The target is a DUF1573 domain-containing protein from Chitinophaga pinensis, and the sequence used here may be a single domain of it: MKPLYTCLLMMLWSLAVTAQKKSDPKIIGKAKFLMTEVNFNNLPANKPYVGLIMFINVSKEPLTILEINNECSCFTASPREKVIYPNEKGIITYKVDNPPKGSIRKKSFIRFKEMKEPVGIVVRGRFI

The site spans strand residues Lys32, Val50, Gly51, Leu52, Met54, Ile56, Asn87, Lys89, Ile91 and Thr93, and loop residues Ser23, Asp24, Pro25, Leu34, Met35, Val58 and Arg80. Structures and outcomes alike are computed, with nothing measured in a lab.

The binder is a nanobody, numbered sequentially rather than by an antibody scheme, and it starts as: QVQLQESGGGLVQAGGSLRLSCAASGSISSISSNGWYRQAPGKLRELVAAISSQGKTYYADSVKGRFTISRDNAKNTVYLQMNSLKAEDTAVYYCNADLFVGDILGDYWGQGTQVTVSS

This is the structural model for those sequences.
């Protein structure tokens, strides 16, 4: 007996699994991050890049950013406000400092006073 | 100099609709996010809706399903479509933009537009 039905089922399962999107908004503890990953697809190398990541305090209490731990100086993130009141937006600015040609994947970790675990934000991409 | 100009406010009967617009002008390198805030008399200013540069949106619970934020990048204009308006939506509505001039992020606000919902 040939495994023809098995191959078809594997294709259907593969398509369903790959439909998941990591850039969708998600709640992490007391904050709703509109994204936690920034992806640079084939952008010019050796130029600085700046941007922001936005979250909303979806709790009933203030959120306090104690620190942001950057993996390297090549990707740095800073809070605009250190205290984010309920239902207000929080802004994390970031800079990718003149990335060389090639691929990067770098992390920064946001430590909130009111949350046990830090929140990871990721920059990834390819620079050409 | 960056300027934000709101338009589209006014008086409307309950159950009606309004569309607010906010046009950004000046020396702008990029717009990273937009928001609409409102402040009713005697109340704190509250975030109503926000949209990121990637088009991800947020809505306050009080307006979900009734209000829609959108953006036209070619015109540097953000919109707030307000449907099924209620008396409690009466407020001054403020446009907000987080945008870069060069590599410096700025926080910009319009002067506000009055929305009044009558019974």
């Amino acid at each position: 007996m040939k495994p023809l039905y098995t191959c078809l089922l594997m294709m259907l399962w593969s398509l369903a699994v790959t439909a998941q999107k990591k850039s969708d908004p998600k709640i992490i503890g007391k904050a709703k991050f509109l994204m936690t990953e920034v992806n640079f697809n084939n952008l010019p190398a050796n130029k600085p890049y700046v941007g922001l990541i936005m979250f909303i305090n979806v709790s009933k209490e203030p959120l306090t950013i104690l620190e942001i731990n950057n993996e390297c100086s090549c990707f740095t993130a800073s809070p605009r406000e250190k205290v984010i009141y309920p239902n207000e937006k929080g802004i994390i600015t970031y800079k990718v400092d003149n990335p060389p040609k090639g691929s990067i994947r770098k992390k920064s970790f946001i430590r909130f006073k009111e949350m046990k675990e830090p929140v990871g934000i990721v920059v990834r991409g390819r620079f050409i | 100099q960056v300027q934000l100009q709101e338009s589209g406010g006014g008086l409307v009967q309950a159950g009606g609709s309004l569309r607010l617009s906010c046009a950004a002008s000046g020396s702008i390198s990029s717009i990273s996010s937009n928001g609409w805030y409102r402040q009713a008399p005697g109340k704190l200013r509250e975030l109503v809706a926000a949209i990121s540069s990637q088009g991800k949106t947020y809505y306050a619970d009080s307006v979900k399903g009734r209000f829609t934020i959108s953006r036209d990048n070619a015109k540097n204009t953000v919109y707030l479509q307000m449907n099924s308006l209620k008396a409690e939506d009466t407020a001054v509505y403020y446009c907000n933009a987080d945008l870069f001039v060069g590599d410096i992020l700025g926080d910009y606000w319009g002067q506000g537009t009055q929305v009044t919902v009558s019974s």

Each variant is built on and compared with the parent sequence, meaning the best design up to that point.

Y58G makes predicted affinity fall sharply. The binder's Tyr58, in CDR2, rests against target Ile56, whereas with glycine the model finds no reliable placement for the nanobody. Removing the ring probably takes away an important cover for this hydrophobic spot.

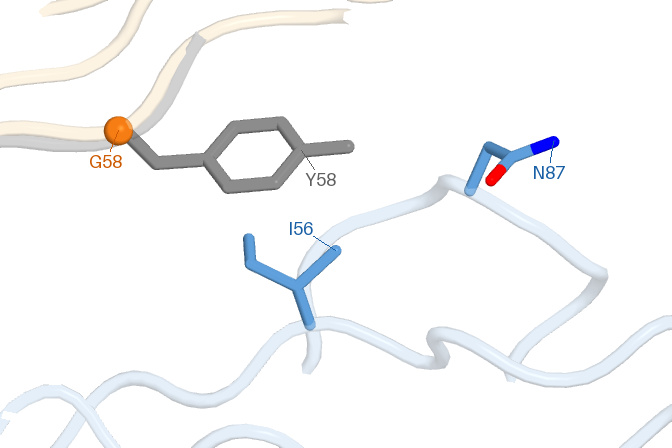
Y58G laid onto the parent's pose, with the old side chain in gray, the new residue in orange and target Ile56 and Asn87 in blue. Each close-up shows one of several predicted models, with close polar atoms joined by dashes; the text counts only contacts that most of the models share.

With L105V, the modelled interface improves. This CDR3 position touches target Leu52 and Thr93 as either leucine or valine. The gains appear elsewhere: binder Tyr37 forms a hydrogen bond to target Glu88, binder Asp98 meets target Ile91, and the backbone of binder Gly106 hydrogen-bonds to target Arg80. The shorter side chain may let the loop settle differently while keeping its hydrophobic contact. Val105 enters the parent sequence.

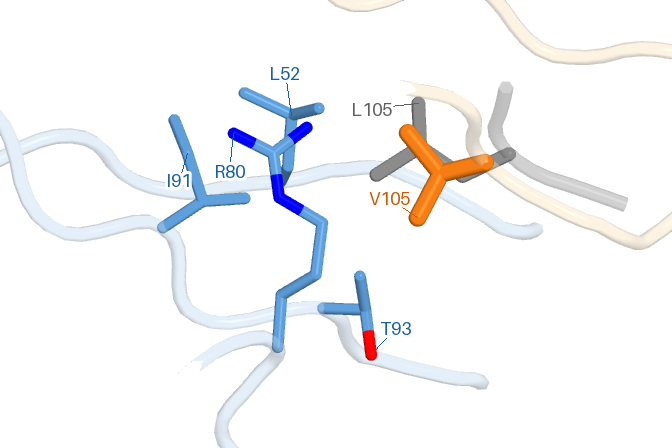
L105V with target Leu52, Arg80, Ile91 and Thr93.

The Y58L+D98F variant is predicted to bind much worse. In the parent, binder Tyr58 lies against target Lys32 and Ile56, while Asp98 in CDR3 forms salt bridges with target Arg80 and Lys89. The variant has no dependable pose. Phenylalanine cannot pair with those positive charges and leucine lacks a flat ring, so either edit could be responsible.

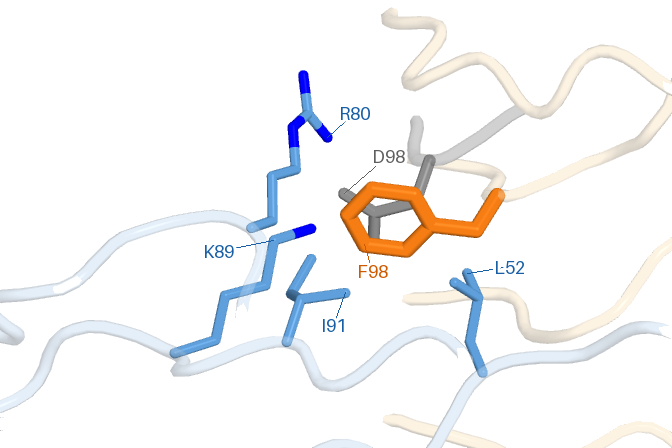
D98F with target Leu52, Arg80, Lys89 and Ile91.

Predicted affinity falls with S52N. Serine and asparagine at this CDR2 position both touch target Leu34, but the backbone hydrogen bond from binder Gly106 to target Arg80 disappears. A larger polar group may be a poor match for a leucine neighbor, though the local contacts do not explain the loss over in CDR3.

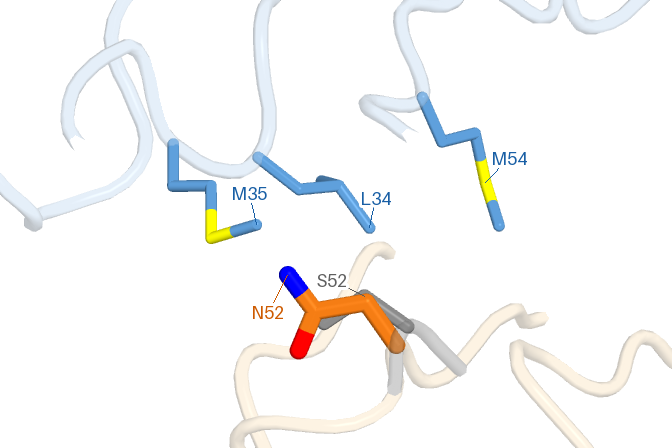
S52N with target Leu34, Met35 and Met54.

For A50G+V105D, the modelled interface deteriorates severely. The parent's Ala50, in CDR2, touches target Met54, and its Val105 touches target Leu52 and Thr93. After the edits, the model cannot dock the binder with confidence. One edit removes a methyl group and the other brings a charge to a largely nonpolar contact. Both are plausible costs, and their shares cannot be separated.

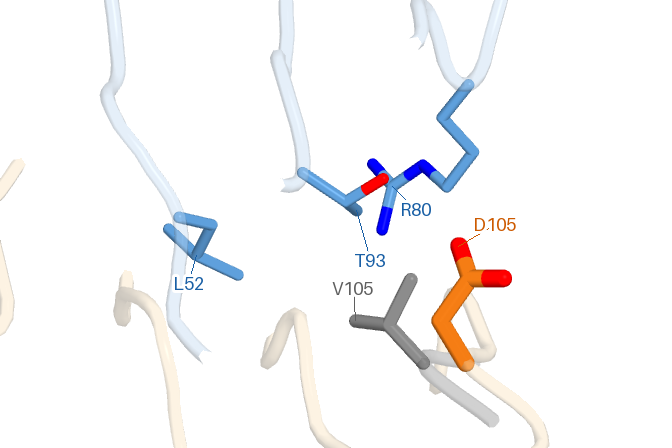
V105D laid onto the parent's pose, with target Leu52, Arg80 and Thr93.

D98E+D107E, which lengthens two acidic side chains in CDR3, is predicted to bind worse. Binder Glu98 keeps the salt bridges to target Arg80 and Lys89 and also reaches target Leu52. Binder Glu107 turns a simple contact with Arg80 into a salt bridge, though like the aspartate it sits near the negative charge of target Glu81. Binder Asp103 gains a salt bridge with target Lys95, while Gly106 loses its backbone hydrogen bond to Arg80. Extra charge pairs do not guarantee a better design, perhaps because longer, more flexible side chains disturb the loop's fit.

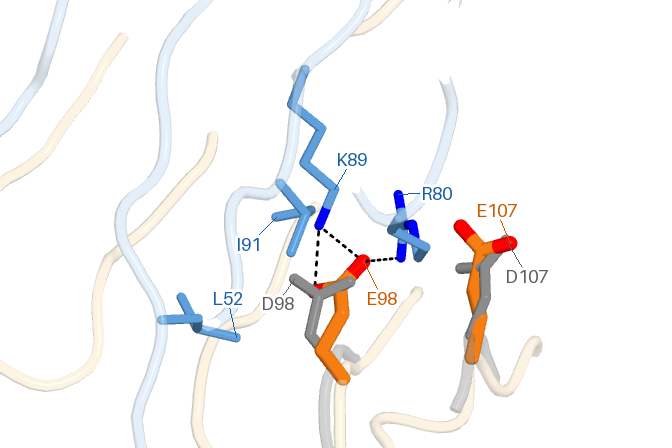
D98E+D107E with target Leu52, Arg80, Lys89 and Ile91.

Y58L on its own brings a steep fall in predicted affinity. The leucine keeps target Lys32 and picks up Leu34, but it leaves Ile56 and the binder shifts. In the new pose, binder Ser52 meets target Met35, Gln54 hydrogen-bonds to the backbone of target Asn39, and Asp107 pairs with target Lys89. Binder Ala50 loses target Met54, and Tyr37 loses its bond to target Glu88. Hydrophobic character alone seems insufficient at position 58. This edit could also account for the Y58L+D98F result, leaving the effect of D98F unknown.

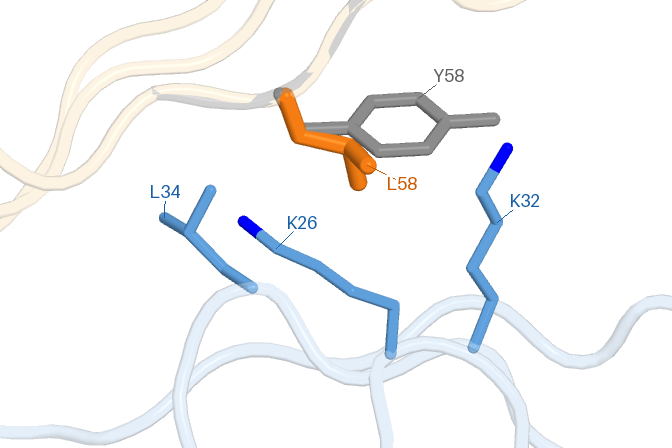
Y58L, with the old binder laid onto the new pose and target Lys26, Lys32 and Leu34 drawn.

The modelled interface deteriorates greatly with T57I+D98L. Thr57, in the parent's CDR2, only grazes target Pro25 and Leu34, whereas Asp98 bridges target Arg80 and Lys89 and touches Ile91. No trustworthy pose emerges for the variant. Leucine resembles aspartate in shape but has no charge, so the lost salt bridges are the likelier cause, although T57I may contribute.

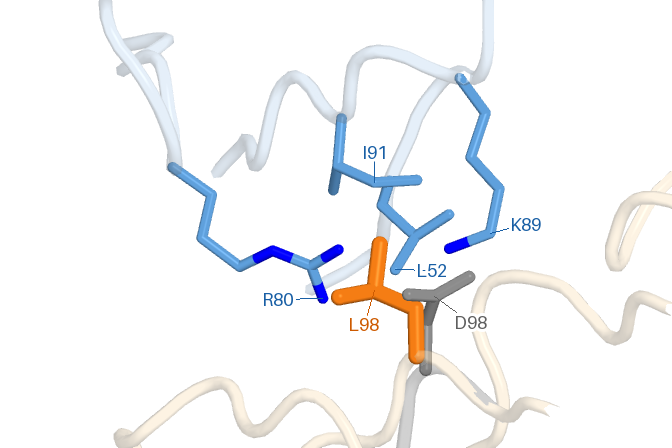
D98L laid onto the parent's pose, with target Leu52, Arg80, Lys89 and Ile91.

Y58R is predicted to bind far worse. The tyrosine's contacts with target Lys32 and Ile56 give way to an uncertain placement of the whole binder. Arginine would put a positive charge near the lysine and offer the isoleucine no aromatic ring, and both probably count against it.

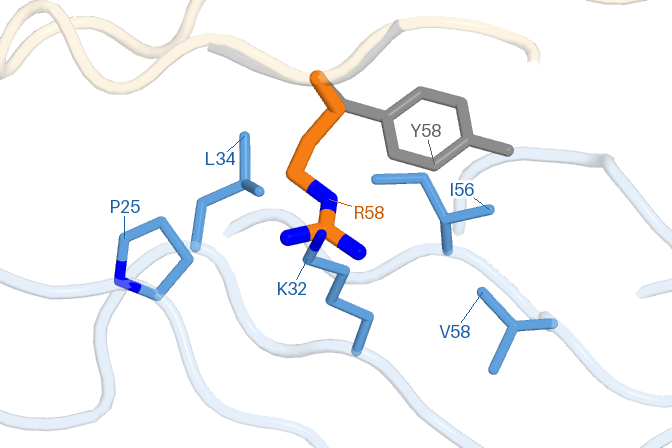
Y58R laid onto the parent's pose, with target Pro25, Lys32, Leu34, Ile56 and Val58.

With S33G+Y58W, predicted affinity drops a long way. Binder Ser33, in CDR1, lightly brushes target Leu52, Met54 and Ile91, and glycine retains only the faint contact with Met54. Trp58 keeps target Lys32 and Ile56 and adds Leu34, yet binder Ala50 loses target Met54 and Gly106 loses its bond to target Arg80. The bulkier ring may push neighboring residues off the surface, or the glycine may loosen CDR1; the pair does not show which.

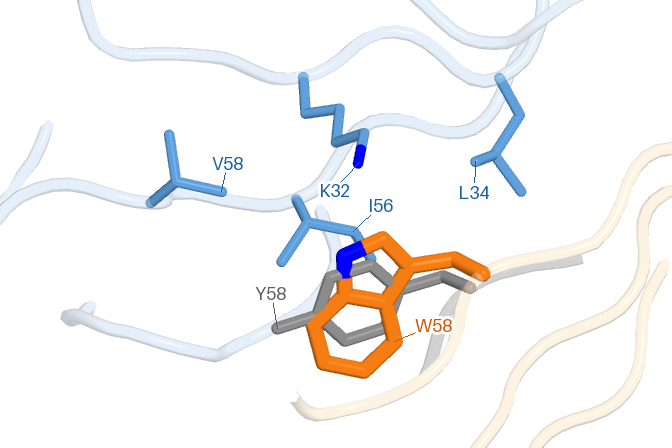
Y58W with target Lys32, Leu34, Ile56 and Val58.

Y58F raises predicted affinity. Phenylalanine keeps the tyrosine's contacts with target Lys32 and Ile56 and adds Leu34. Since only the hydroxyl is removed, the ring presumably sits more comfortably among these nonpolar surfaces without it. A preference for a flat, uncharged ring of this size fits the glycine, leucine, arginine and tryptophan variants too. Phe58 joins Val105 in the parent sequence.

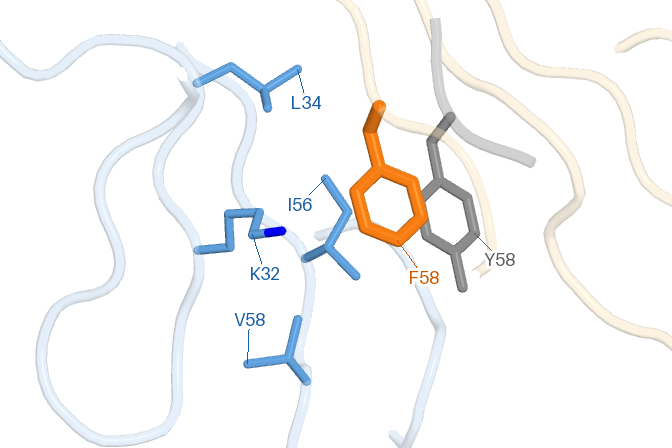
Y58F with target Lys32, Leu34, Ile56 and Val58.

After V101P, the modelled interface deteriorates drastically. Binder Val101, in CDR3, has no consistent contact with the target, yet proline there leaves the model unable to settle on a pose. Lost contacts cannot explain this. Proline restricts the backbone and removes an amide hydrogen, so it may distort the loop that presents the neighboring Phe100 and Asp98.

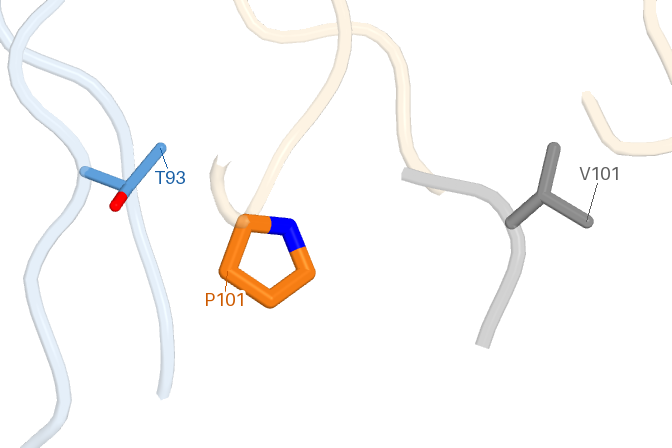
V101P laid onto the parent's pose, with target Thr93.

K56S lowers predicted affinity substantially. In this parent, Lys56 of CDR2 lies along target Leu34 and Met35. Serine touches target Ser23 and Leu34 and hydrogen-bonds to their backbones, but gives up Met35. Farther away, binder Ile31 loses target Val50 and Leu52, and Tyr37 loses its bond to target Glu88. The long hydrocarbon stem of lysine seems to offer support that the new hydrogen bonds cannot replace.

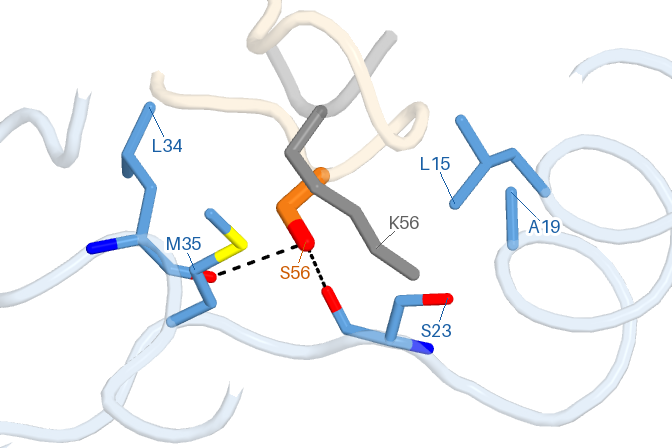
K56S with target Leu15, Ala19, Ser23, Leu34 and Met35.

The S52I+V105L variant is predicted to bind better. Where binder Ser52 touched only target Leu34, isoleucine reaches Leu34, Met35 and Met54. Position 105 returns to leucine, keeping target Leu52 and Thr93 and dropping a contact that valine makes with Arg80 in this parent. Binder Ser32 takes up target Leu52, while Ile31 leaves Val50 and Leu52 and Tyr37 loses its bond to Glu88. Filling the hydrophobic patch with isoleucine is a plausible source of the gain, especially as valine was earlier preferred at 105, but neither edit is isolated here. Both are carried into the parent sequence.

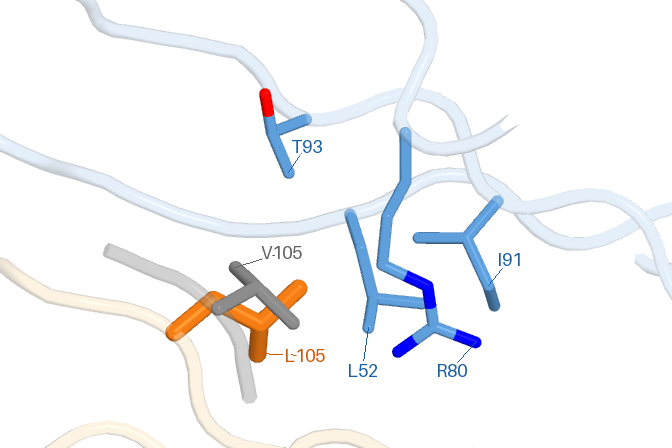
V105L with target Leu52, Arg80, Ile91 and Thr93.

F100Y leaves predicted affinity essentially unchanged. Either ring at this CDR3 position rests on target Val50 and Gly51, and tyrosine adds a hydrogen bond to the Gly51 backbone. That bond may only repay the cost of taking a polar group out of water. The parent sequence keeps Phe100.

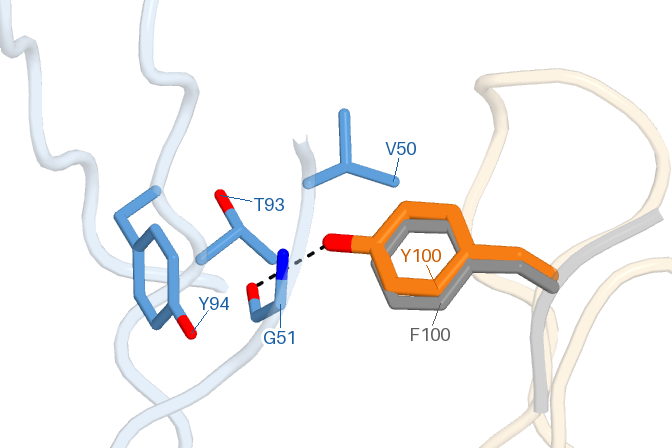
F100Y with target Val50, Gly51, Thr93 and Tyr94.

With D98P, the nanobody is predicted to bind much worse. Binder Asp98 pairs with target Arg80 and Lys89, and the proline variant yields no credible pose. This agrees with a need for negative charge here, although proline could also be bending CDR3 out of shape.

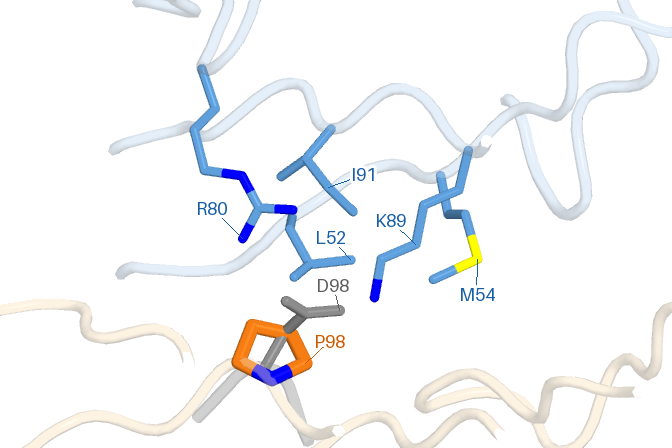
D98P laid onto the parent's pose, with target Leu52, Met54, Arg80, Lys89 and Ile91.

I52N+T57I causes a large fall in predicted affinity. Binder Ile52 sits firmly against target Leu34, Met35 and Met54, whereas asparagine only skims Leu34 and Met35. Position 57 stays in marginal contact with target Pro25 and Leu34 as either residue. Lost hydrophobic packing at 52 is the more natural explanation and agrees with S52N, but T57I is never tested alone.

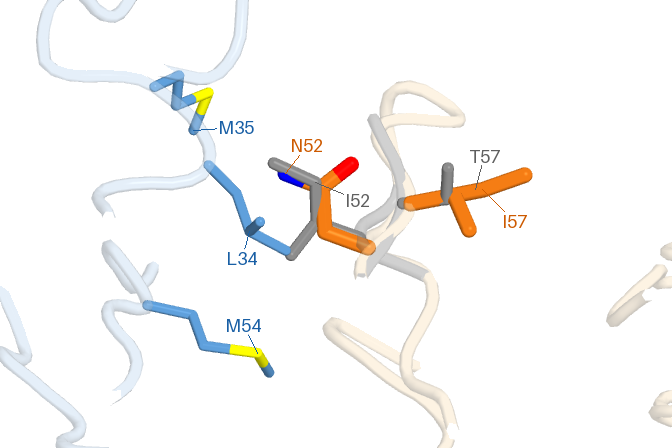
I52N+T57I with target Leu34, Met35 and Met54.

The best design overall differs from the start by S52I+Y58F, with position 105 back at leucine. It is predicted to bind far better than the starting nanobody, and its interface is modelled with confidence: QVQLQESGGGLVQAGGSLRLSCAASGSISSISSNGWYRQAPGKLRELVAAIISQGKTFYADSVKGRFTISRDNAKNTVYLQMNSLKAEDTAVYYCNADLFVGDILGDYWGQGTQVTVSS

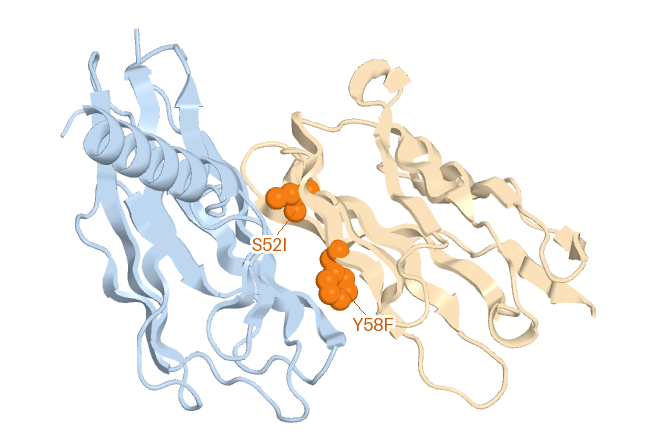
The whole final complex, with the target in pale blue, the binder in pale orange and the side chains that differ from the start as orange spheres.

Against this target, the predictions favor a hydrophobic CDR2 face. Binder position 58 does best as phenylalanine, covering target Lys32, Leu34 and Ile56, and position 52 appears best served by isoleucine against target Leu34, Met35 and Met54. Lys56 is worth keeping for its reach: in the final model it lies along target Ser23, Pro25 and Leu34 and forms a salt bridge with Asp24.

In CDR3, the predictions favor aspartate at 98, facing target Arg80 and Lys89, with binder Asn96 also hydrogen-bonding to Lys89. Position 100 accepts phenylalanine or tyrosine over target Val50 and Gly51, and position 105 suits valine or leucine against target Leu52 and Thr93.

The predictions argue against glycine, leucine or arginine at binder position 58, asparagine at 52, serine at 56, and proline at 98 or 101. Tryptophan at 58, glycine at 33 or 50, isoleucine at 57, aspartate at 105, glutamate at 98 or 107, and leucine or phenylalanine at 98 are also suspect, though each is seen only alongside another edit. Added hydrogen bonds or salt bridges are no reason in themselves to expect a gain, and the models lean instead toward nonpolar side chains that fit closely while the existing charge pairs stay in place.